Substitutions in a minibinder against the ribonuclease P protein component

The target is the ribonuclease P protein component from Sphaerotilaceae.

Target sequence: MVLTPLTGAARFESAMAVRPIARSAHFMVHHLATTKLSTGHKPSLTSSGAVDESVDNSVDDSPEMNLLRLGLVVPKRHARRSVTRTQVKVQIRAGIRRHLDQLVSGDWVVRLRAPLDRKLFPSARSEALAALLHAEIDALLGDAARRARRALVPAVPVGSS

Starting binder sequence: NDDDPEDFYGQGNTDPDTPERVARDLRKARRDYRFAARNFPKILRQIEREHRRGEISDEEYIEGVTMSIEWLIDYAGDYLYALEAAAAQ

The predicted pose of the binder on its target:
């Protein structure tokens, strides 16, 4: 599995047009599987994305079925300081790398959905915050990986339809 | 007494937002909210369909709807935050 940046407003929109697959206290996860990418392209939400990822117009030379493209959304509303937003992004990327062999290919967006509690992280926040995010992200990505694999399996015959 | 903002990293916890940055943030937040609001009913209909087909349990149905509502609220919150920042310019 090869981890690469998710770039382009259209790709973020396509991933976010699918319901969230998992959530935790501070994060929400979207996943658009590689096979669904070919069926769900929608243009035009607009110019460049929610995160400070560089625009990428390079050719993708990785095998397509082993590609994980990661988008990070860390709104200022939930993390006012740039050092906090950077730490959150670092922790998400590290978590994705730890789970990379369990995660399904496709487009993944991880969003900070709630403010980080200032009372819990006043001045030692780099270590305490890192430990909390590490544990929360591990549980979240384990859950997201299981749910993403379940979504790839054709549905068991249903009772009604 | 914890007014805060400067910590051991020595940076202001918020840099001053230029009018240009504030305007860009507002356009993005509005666009993202409008996208979420357009897709929200479609997402709910898909969840309902999966539930009727027995593809998800009652618990998974409630969870899926709940997550989708929280998702919409988060985008609405970002839009409101950006509007308030623009009004303060």
């Amino acid at each position: 599995m090869v981890l690469t940046p998710l770039t382009g407003a259209a790709r973020f929109e396509s991933a976010m047009a699918v319901r969230p697959i998992a959530r935790s206290a501070h994060f929400m996860v979207h996943h658009l599987a590689t096979t669904k990418l070919s069926t769900g392209h929608k243009p035009s939400l607009t110019s460049s994305g929610a995160v400070d990822e560089s625009v990428d117009n390079s050719v993708d030379d990785s095998p397509e079925m082993n590609l994980l493209r990661l988008g990070l959304v860390v709104p200022k509303r939930h993390a006012r300081r740039s050092v906090t937003r950077t730490q959150v992004k670092v922790q998400i990327r590290a978590g994705i790398r730890r789970h990379l062999d369990q995660l399904v290919s496709g487009d993944w967006v991880v969003r900070l959905r709630a403010p980080l509690d200032r009372k819990l992280f006043p001045s030692a926040r780099s270590e305490a915050l890192a430990a909390l995010l590490h544990a929360e992200i591990d549980a979240l990505l384990g859950d997201a990986a299981r749910r993403a694999r379940r979504a790839l399996v054709p549905a068991v015959p249903v009772g009604s339809s | 007494n914890d007014d805060d903002p400067e910590d051991f990293y020595g940076q202001g916890n918020t840099d001053p937002d230029t009018p240009e940055r504030v305007a860009r943030d507002l356009r993005k937040a509005r666009r993202d909210y409008r996208f979420a609001a357009r897709n929200f009913p479609k997402i709910l209909r898909q969840i309902e369909r999966e539930h009727r087909r027995g593809e998800i349990s009652d618990e998974e149905y409630i969870e899926g709807v709940t997550m989708s509502i929280e998702w919409l609220i988060d985008y609405a919150g970002d839009y409101l935050y950006a509007l308030e920042a623009a009004a303060a310019q």

All structures here are computed, so every effect on binding is a prediction rather than a measurement.

The first design makes K28Y in helix 1 of the binder and G54S in a loop, where neither original residue keeps a steady contact with the target. It comes out behind the start in the prediction. No reliable bound arrangement emerges, so contacts cannot explain the decline, and the start remains the running best.

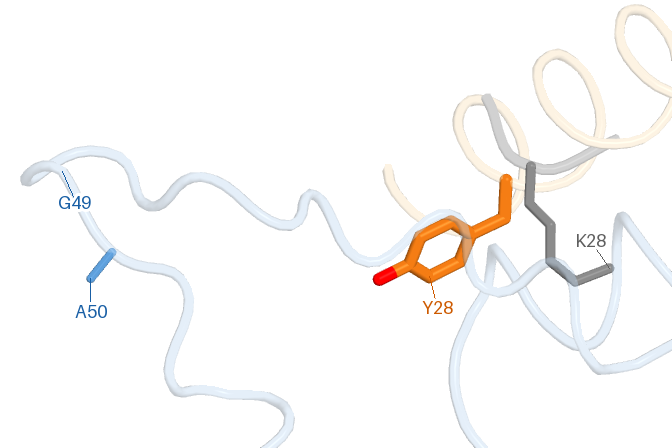
K28Y is shown with target Gly49 and Ala50, the old side chain in gray, the new one in orange and target residues in blue. Here and below, any dashes link polar atoms that lie close in one sampled model; the description keeps to bonds found in a majority of the models.

N13Y changes a loop asparagine that grazes target Ser82, while M67Y replaces a helix 2 methionine lying against target Ala22 and Arg23. The pair is predicted to be severely damaging. The binder's placement becomes uncertain. A rigid ring may fit poorly where flexible methionine sat, though either substitution could be responsible.

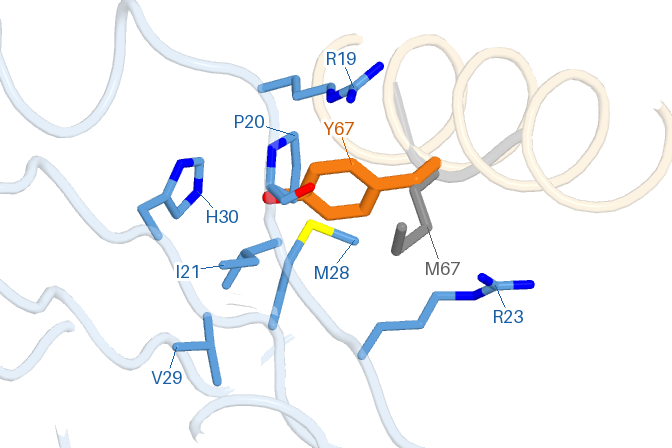
M67Y is overlaid on the earlier pose near target Pro20, Arg23 and Met28.

The next design combines D32N and E50L in helix 1. Binder Asp32 has no steady partner, whereas Glu50 forms a salt bridge with target Arg19. This design falls far behind in the prediction and yields no dependable pose. Leucine cannot pair with arginine's positive charge, which is one plausible cost.

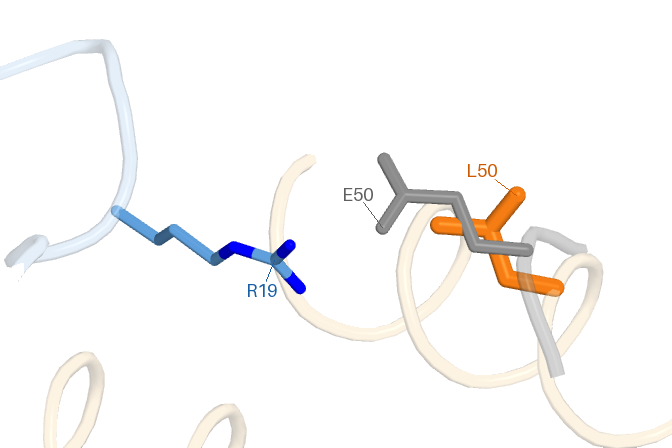
E50L is overlaid on the earlier pose beside target Arg19.

K42H alters a helix 1 lysine with no lasting target contact. With it comes D78H in helix 2, where aspartate rests on target Pro75 and forms salt bridges with Arg77 and Arg111. Together they are predicted to be damaging. The pose is unresolved, but a mostly neutral histidine would probably serve those arginines less well.

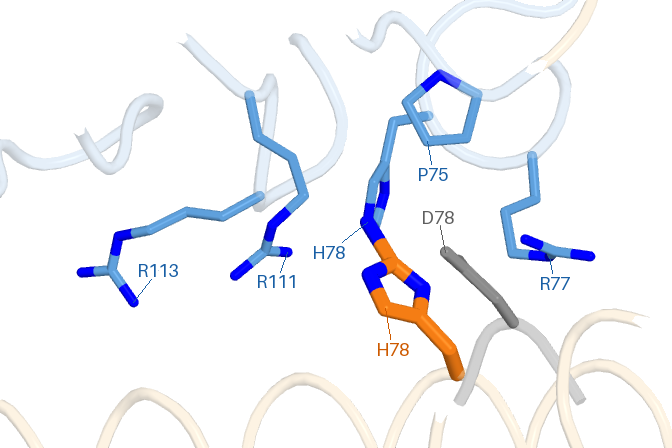
D78H is shown with target Pro75, Arg77 and Arg111.

R21Q and D32L replace two charged helix 1 residues, neither in steady contact with the target. The prediction puts this design far ahead, and it becomes the running best, carrying both substitutions forward. Binder Gln21 just brushes target Lys76, and Leu32 settles against target Met16. Elsewhere, binder Glu6 gains a backbone-to-backbone hydrogen bond with target Leu72, and binder Tyr9 meets target Phe12 and hydrogen bonds to Glu13. Leucine likely suits the nonpolar methionine, and removing an arginine near a lysine may ease repulsion, but the effects cannot be separated.

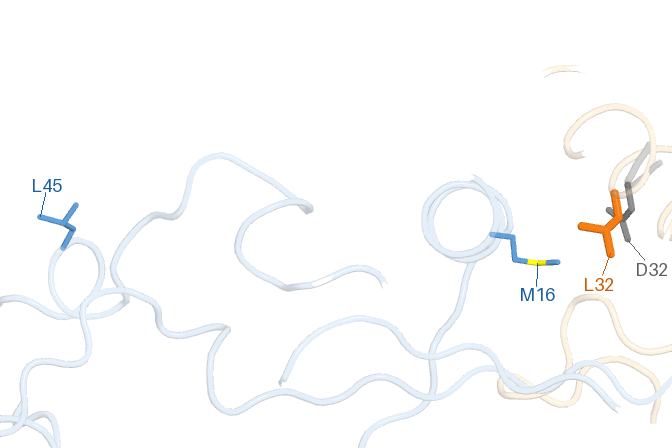
D32L is shown with target Met16 and Leu45.

In helix 2, T66S shortens a threonine that grazes target Arg23, and Y81E replaces a tyrosine lying against target Lys76 and Arg77. The result is predicted to be strongly damaging. Binder Ser66 hydrogen bonds to Arg23, but Glu81 keeps only the Arg77 contact. Binder Tyr9 also loses packing against target Ala9 and Glu13, and binder Asp17 its salt bridge to target Arg80. The aromatic ring may cover the long lysine and arginine side chains better than glutamate can.

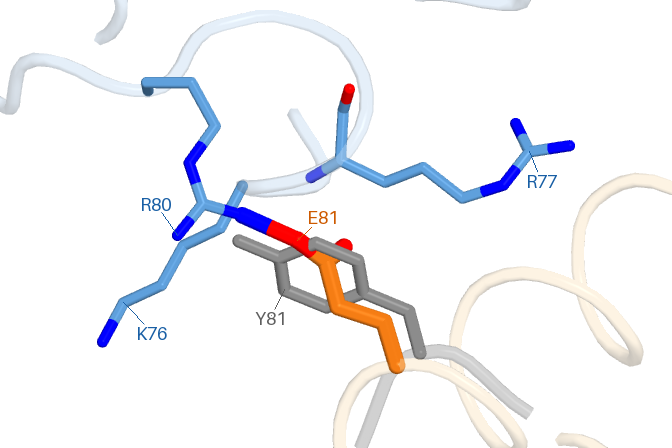
Y81E is shown with target Lys76, Arg77 and Arg80.

D4Y and E63W exchange acids for aromatics. Binder Asp4, in the N-terminal loop, forms a salt bridge with target Arg93, as Glu63 in helix 2 does with target Arg147. The design comes out far behind in the prediction. Tyr4 finds no steady partner, Trp63 merely leans on Arg147, and the pose shifts, with binder Glu6 losing target Pro5 and Leu72. Added bulk appears to be a poor replacement for these charge pairs.

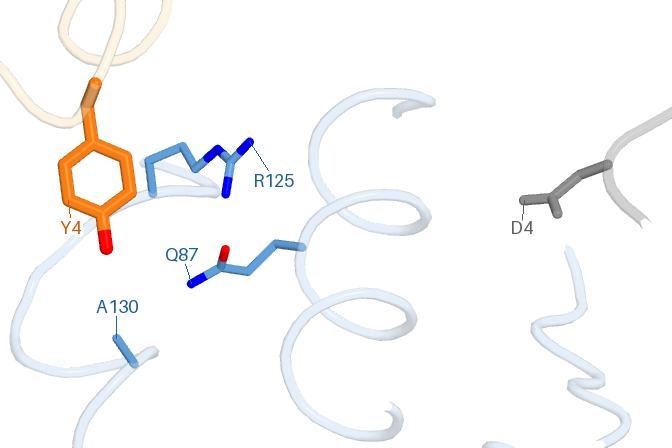
D4Y is shown with target Gln87, Arg125 and Ala130, with the old binder overlaid on the new pose.

F35R replaces a helix 1 phenylalanine resting on target Glu13 and Ala17, and E63Y replaces the acid paired with target Arg147. This combination is predicted to be very damaging. Binder Arg35 retains only Glu13. Binder Tyr63 lies against target Arg23 and Arg147 and hydrogen bonds to the Arg23 backbone, while the N-terminal loop loses contacts with target Pro5, Leu72 and Lys89. The new contacts probably fail to offset the lost packing and salt bridge.

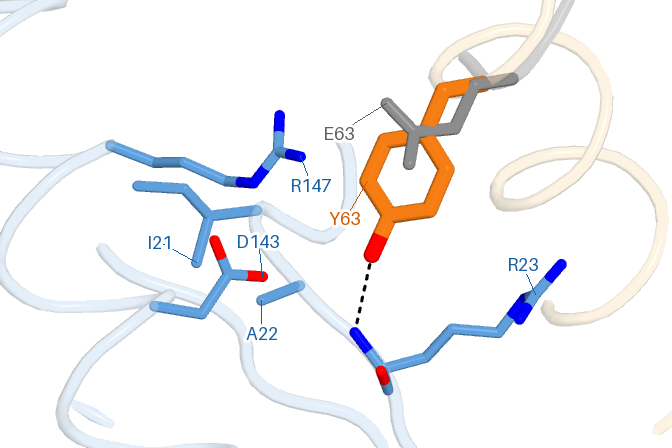
E63Y is shown with target Ala22, Arg23 and Arg147.

E60V and D78E both lie in helix 2. In the running best, Glu60 has no steady partner, while Asp78 touches target Pro75 and bridges Arg77 and Arg111. In the prediction, the pair comes out behind. Val60 makes no lasting contact, and Glu78 keeps Pro75 and Arg77 but loses the Arg111 salt bridge. Since the charge at position 78 is unchanged, side-chain length may matter there.

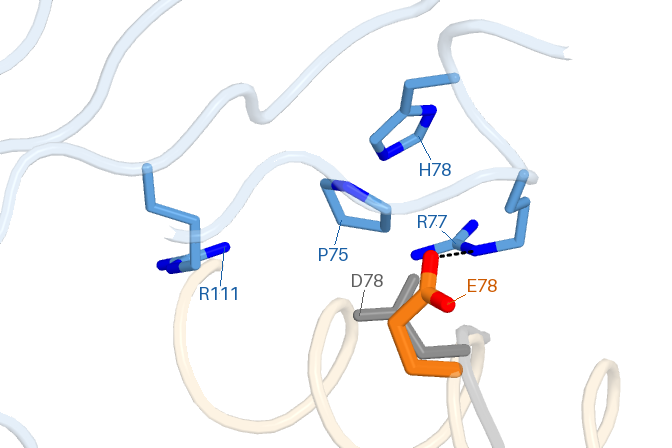
D78E is shown with target Pro75, Arg77 and Arg111.

D4N and D78L neutralize two binder aspartates, the first paired with target Arg93 and the second with target Arg77 and Arg111. They are predicted to be damaging. Asn4 only skims Arg93, and Leu78 rests against target Pro75 and Arg77 without salt bridges. Binder Phe8 gains a backbone hydrogen bond to target Leu72, while binder Tyr9 trades contacts with target Ala9, Phe12 and Glu13 for Pro75. Lost charge pairing is a likely cause.

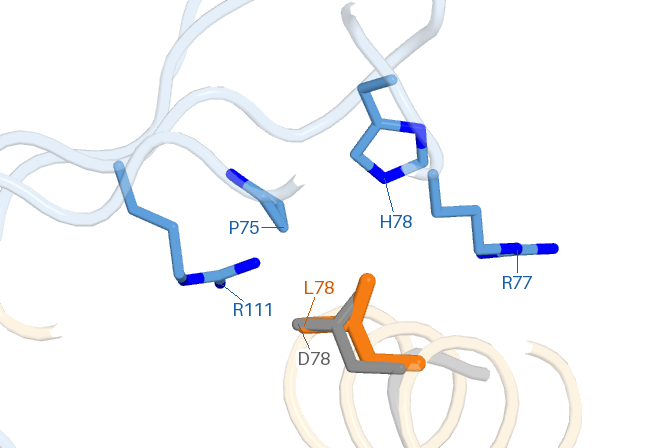
D78L is shown among target Pro75, Arg77, His78 and Arg111.

L32M changes the leucine on target Met16, and Y81D the tyrosine on target Lys76 and Arg77. The prediction places this design behind the running best. Binder Met32 still touches Met16. Binder Asp81 forms a salt bridge with Arg77 but leaves Lys76, and binder Tyr9 loses target Ala9 and Glu13. As with Y81E, an acid seems not to make up for the ring, although neither was tried alone.

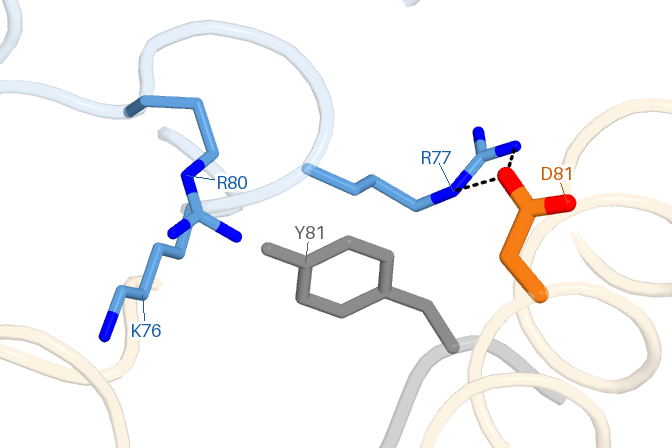
Y81D is shown with target Lys76, Arg77 and Arg80.

D74S and Y75V shrink neighbors in helix 2. Binder Asp74 has a backbone hydrogen bond to target Arg77, plus packing and a salt bridge with Arg111, while Tyr75 lies against target Met16 and Arg111. The pair is predicted to be highly advantageous, and both substitutions join the running best. Ser74 keeps the hydrogen bond and packing without the salt bridge, and Val75 scarcely reaches Arg111. Binder Tyr9 and Trp71 now meet target Met16, Trp71 leaves target Pro20, and binder Arg31 reaches target Ala9. Smaller side chains may let their neighbors close around Met16, though the credit cannot be divided.

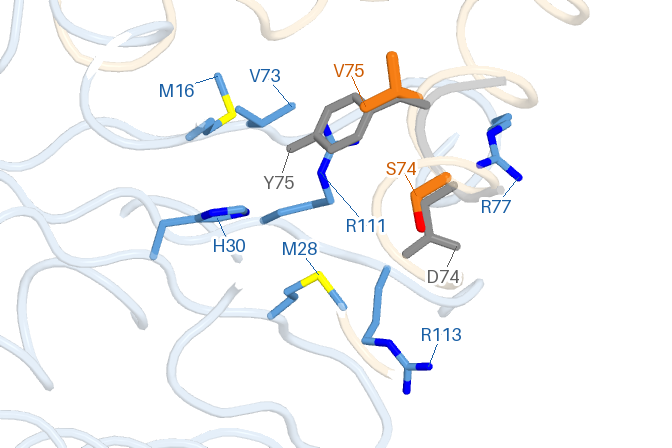
D74S and Y75V are shown with target Met16, Arg77 and Arg111.

F8S and D15I sit in the N-terminal loop. Binder Phe8 covers target Gly8, Ala9 and Phe12, while Asp15 touches target Arg81 and hydrogen bonds to Ser82. The substitutions are predicted to be tolerated, with essentially no change, and the running best stays as it is. Ser8 still touches Phe12 and hydrogen bonds to the Gly8 backbone, Ile15 only brushes Ser82, and binder Ser74 gains a hydrogen bond to target Arg111. The new bonds may balance the losses.

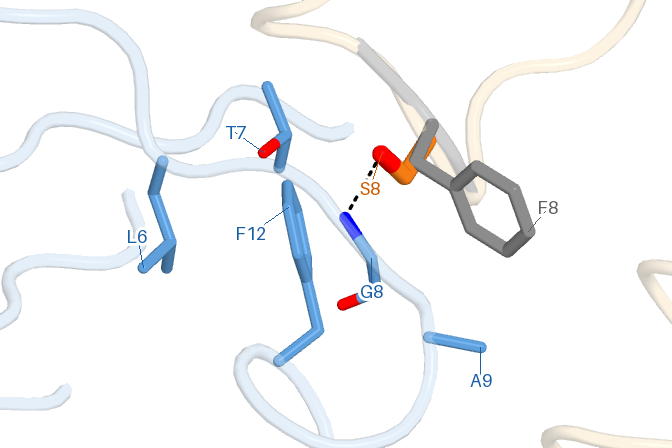
F8S is shown with target Gly8, Ala9 and Phe12.

F35Y adds a hydroxyl to the ring that now rests on target Glu13, Met16 and Ala17, and E63Y again replaces the partner of target Arg147. This design lands far behind in the prediction. Binder Tyr35 loses Met16, and Tyr63 again contacts target Arg23 and Arg147. Other contacts reshuffle, including the loss of binder Arg31's packing on target Ala9. Every design with an aromatic at position 63 fares much worse, which suggests the salt bridge matters, though each carries a second substitution.

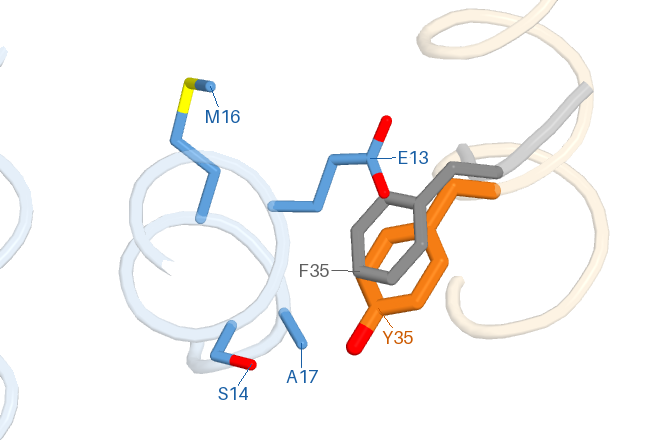
F35Y is shown with target Glu13, Met16 and Ala17.

F8R replaces the loop phenylalanine on target Gly8, Ala9 and Phe12, and G77D a helix 2 glycine that grazes target Arg77. The two are predicted to be severely damaging. Binder Asp77 still hardly reaches that arginine, Arg8 has no steady partner, and binder Glu6 and Asp7 lose contacts with target Leu72. Since serine is tolerated at position 8, the trouble may be arginine's length and charge rather than the missing ring, although G77D could contribute.

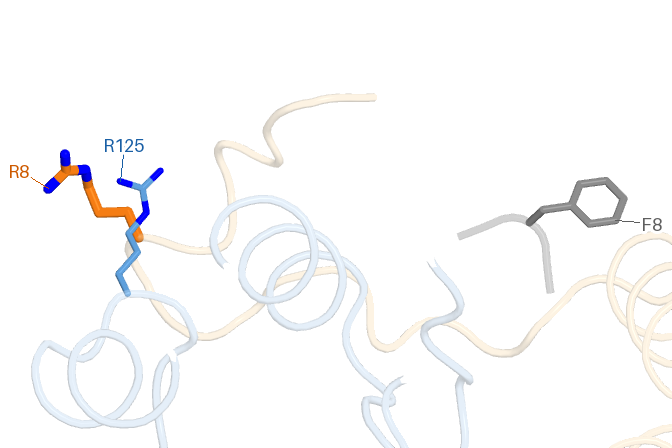
F8R is shown with target Arg125, with the old binder overlaid on the new pose.

The best design overall carries R21Q, D32L, D74S and Y75V. It comes out far ahead of the start in the prediction, with a confidently modeled interface.

Its sequence is: NDDDPEDFYGQGNTDPDTPEQVARDLRKARRLYRFAARNFPKILRQIEREHRRGEISDEEYIEGVTMSIEWLISVAGDYLYALEAAAAQ

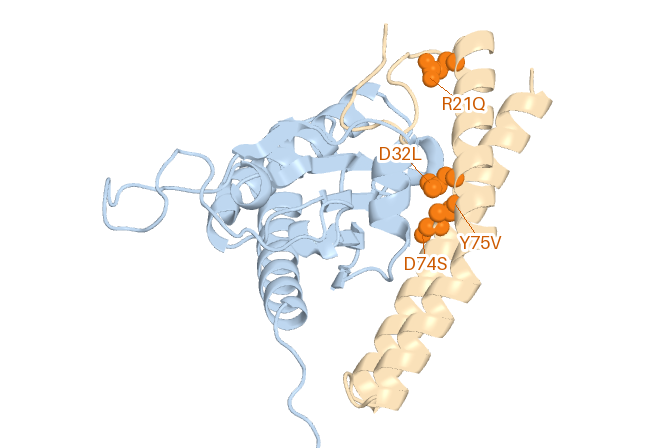
The whole final complex has the target in pale blue and the binder in pale orange, with side chains that differ from the start as orange spheres.

Against this target, the predictions favor acids placed opposite its basic residues. Binder Asp4, Glu6 and Asp7 meet target Lys89 and Arg93, binder Asp17 and Asp25 meet target Lys76, and binder Glu50, Glu63 and Glu70 pair with target Arg19, Arg147 and Arg23, respectively. At binder position 78, only aspartate is seen to bridge both target Arg77 and Arg111.

They also favor nonpolar and aromatic side chains around target Met16, supplied by binder Tyr9, Leu32, Phe35 and Trp71, together with small residues at binder positions 74 and 75, even at the price of a salt bridge. Binder Met67 and Tyr81 add packing against target Arg23 and against Lys76 and Arg77, respectively, and the N-terminal loop holds the backbone of target Leu72.

The predictions argue against aromatics at binder positions 4, 63 and 67, acids at 81, leucine at 50, arginine at 8, and arginine or tyrosine at 35. Because the substitutions all come in pairs, each single-position preference remains an inference.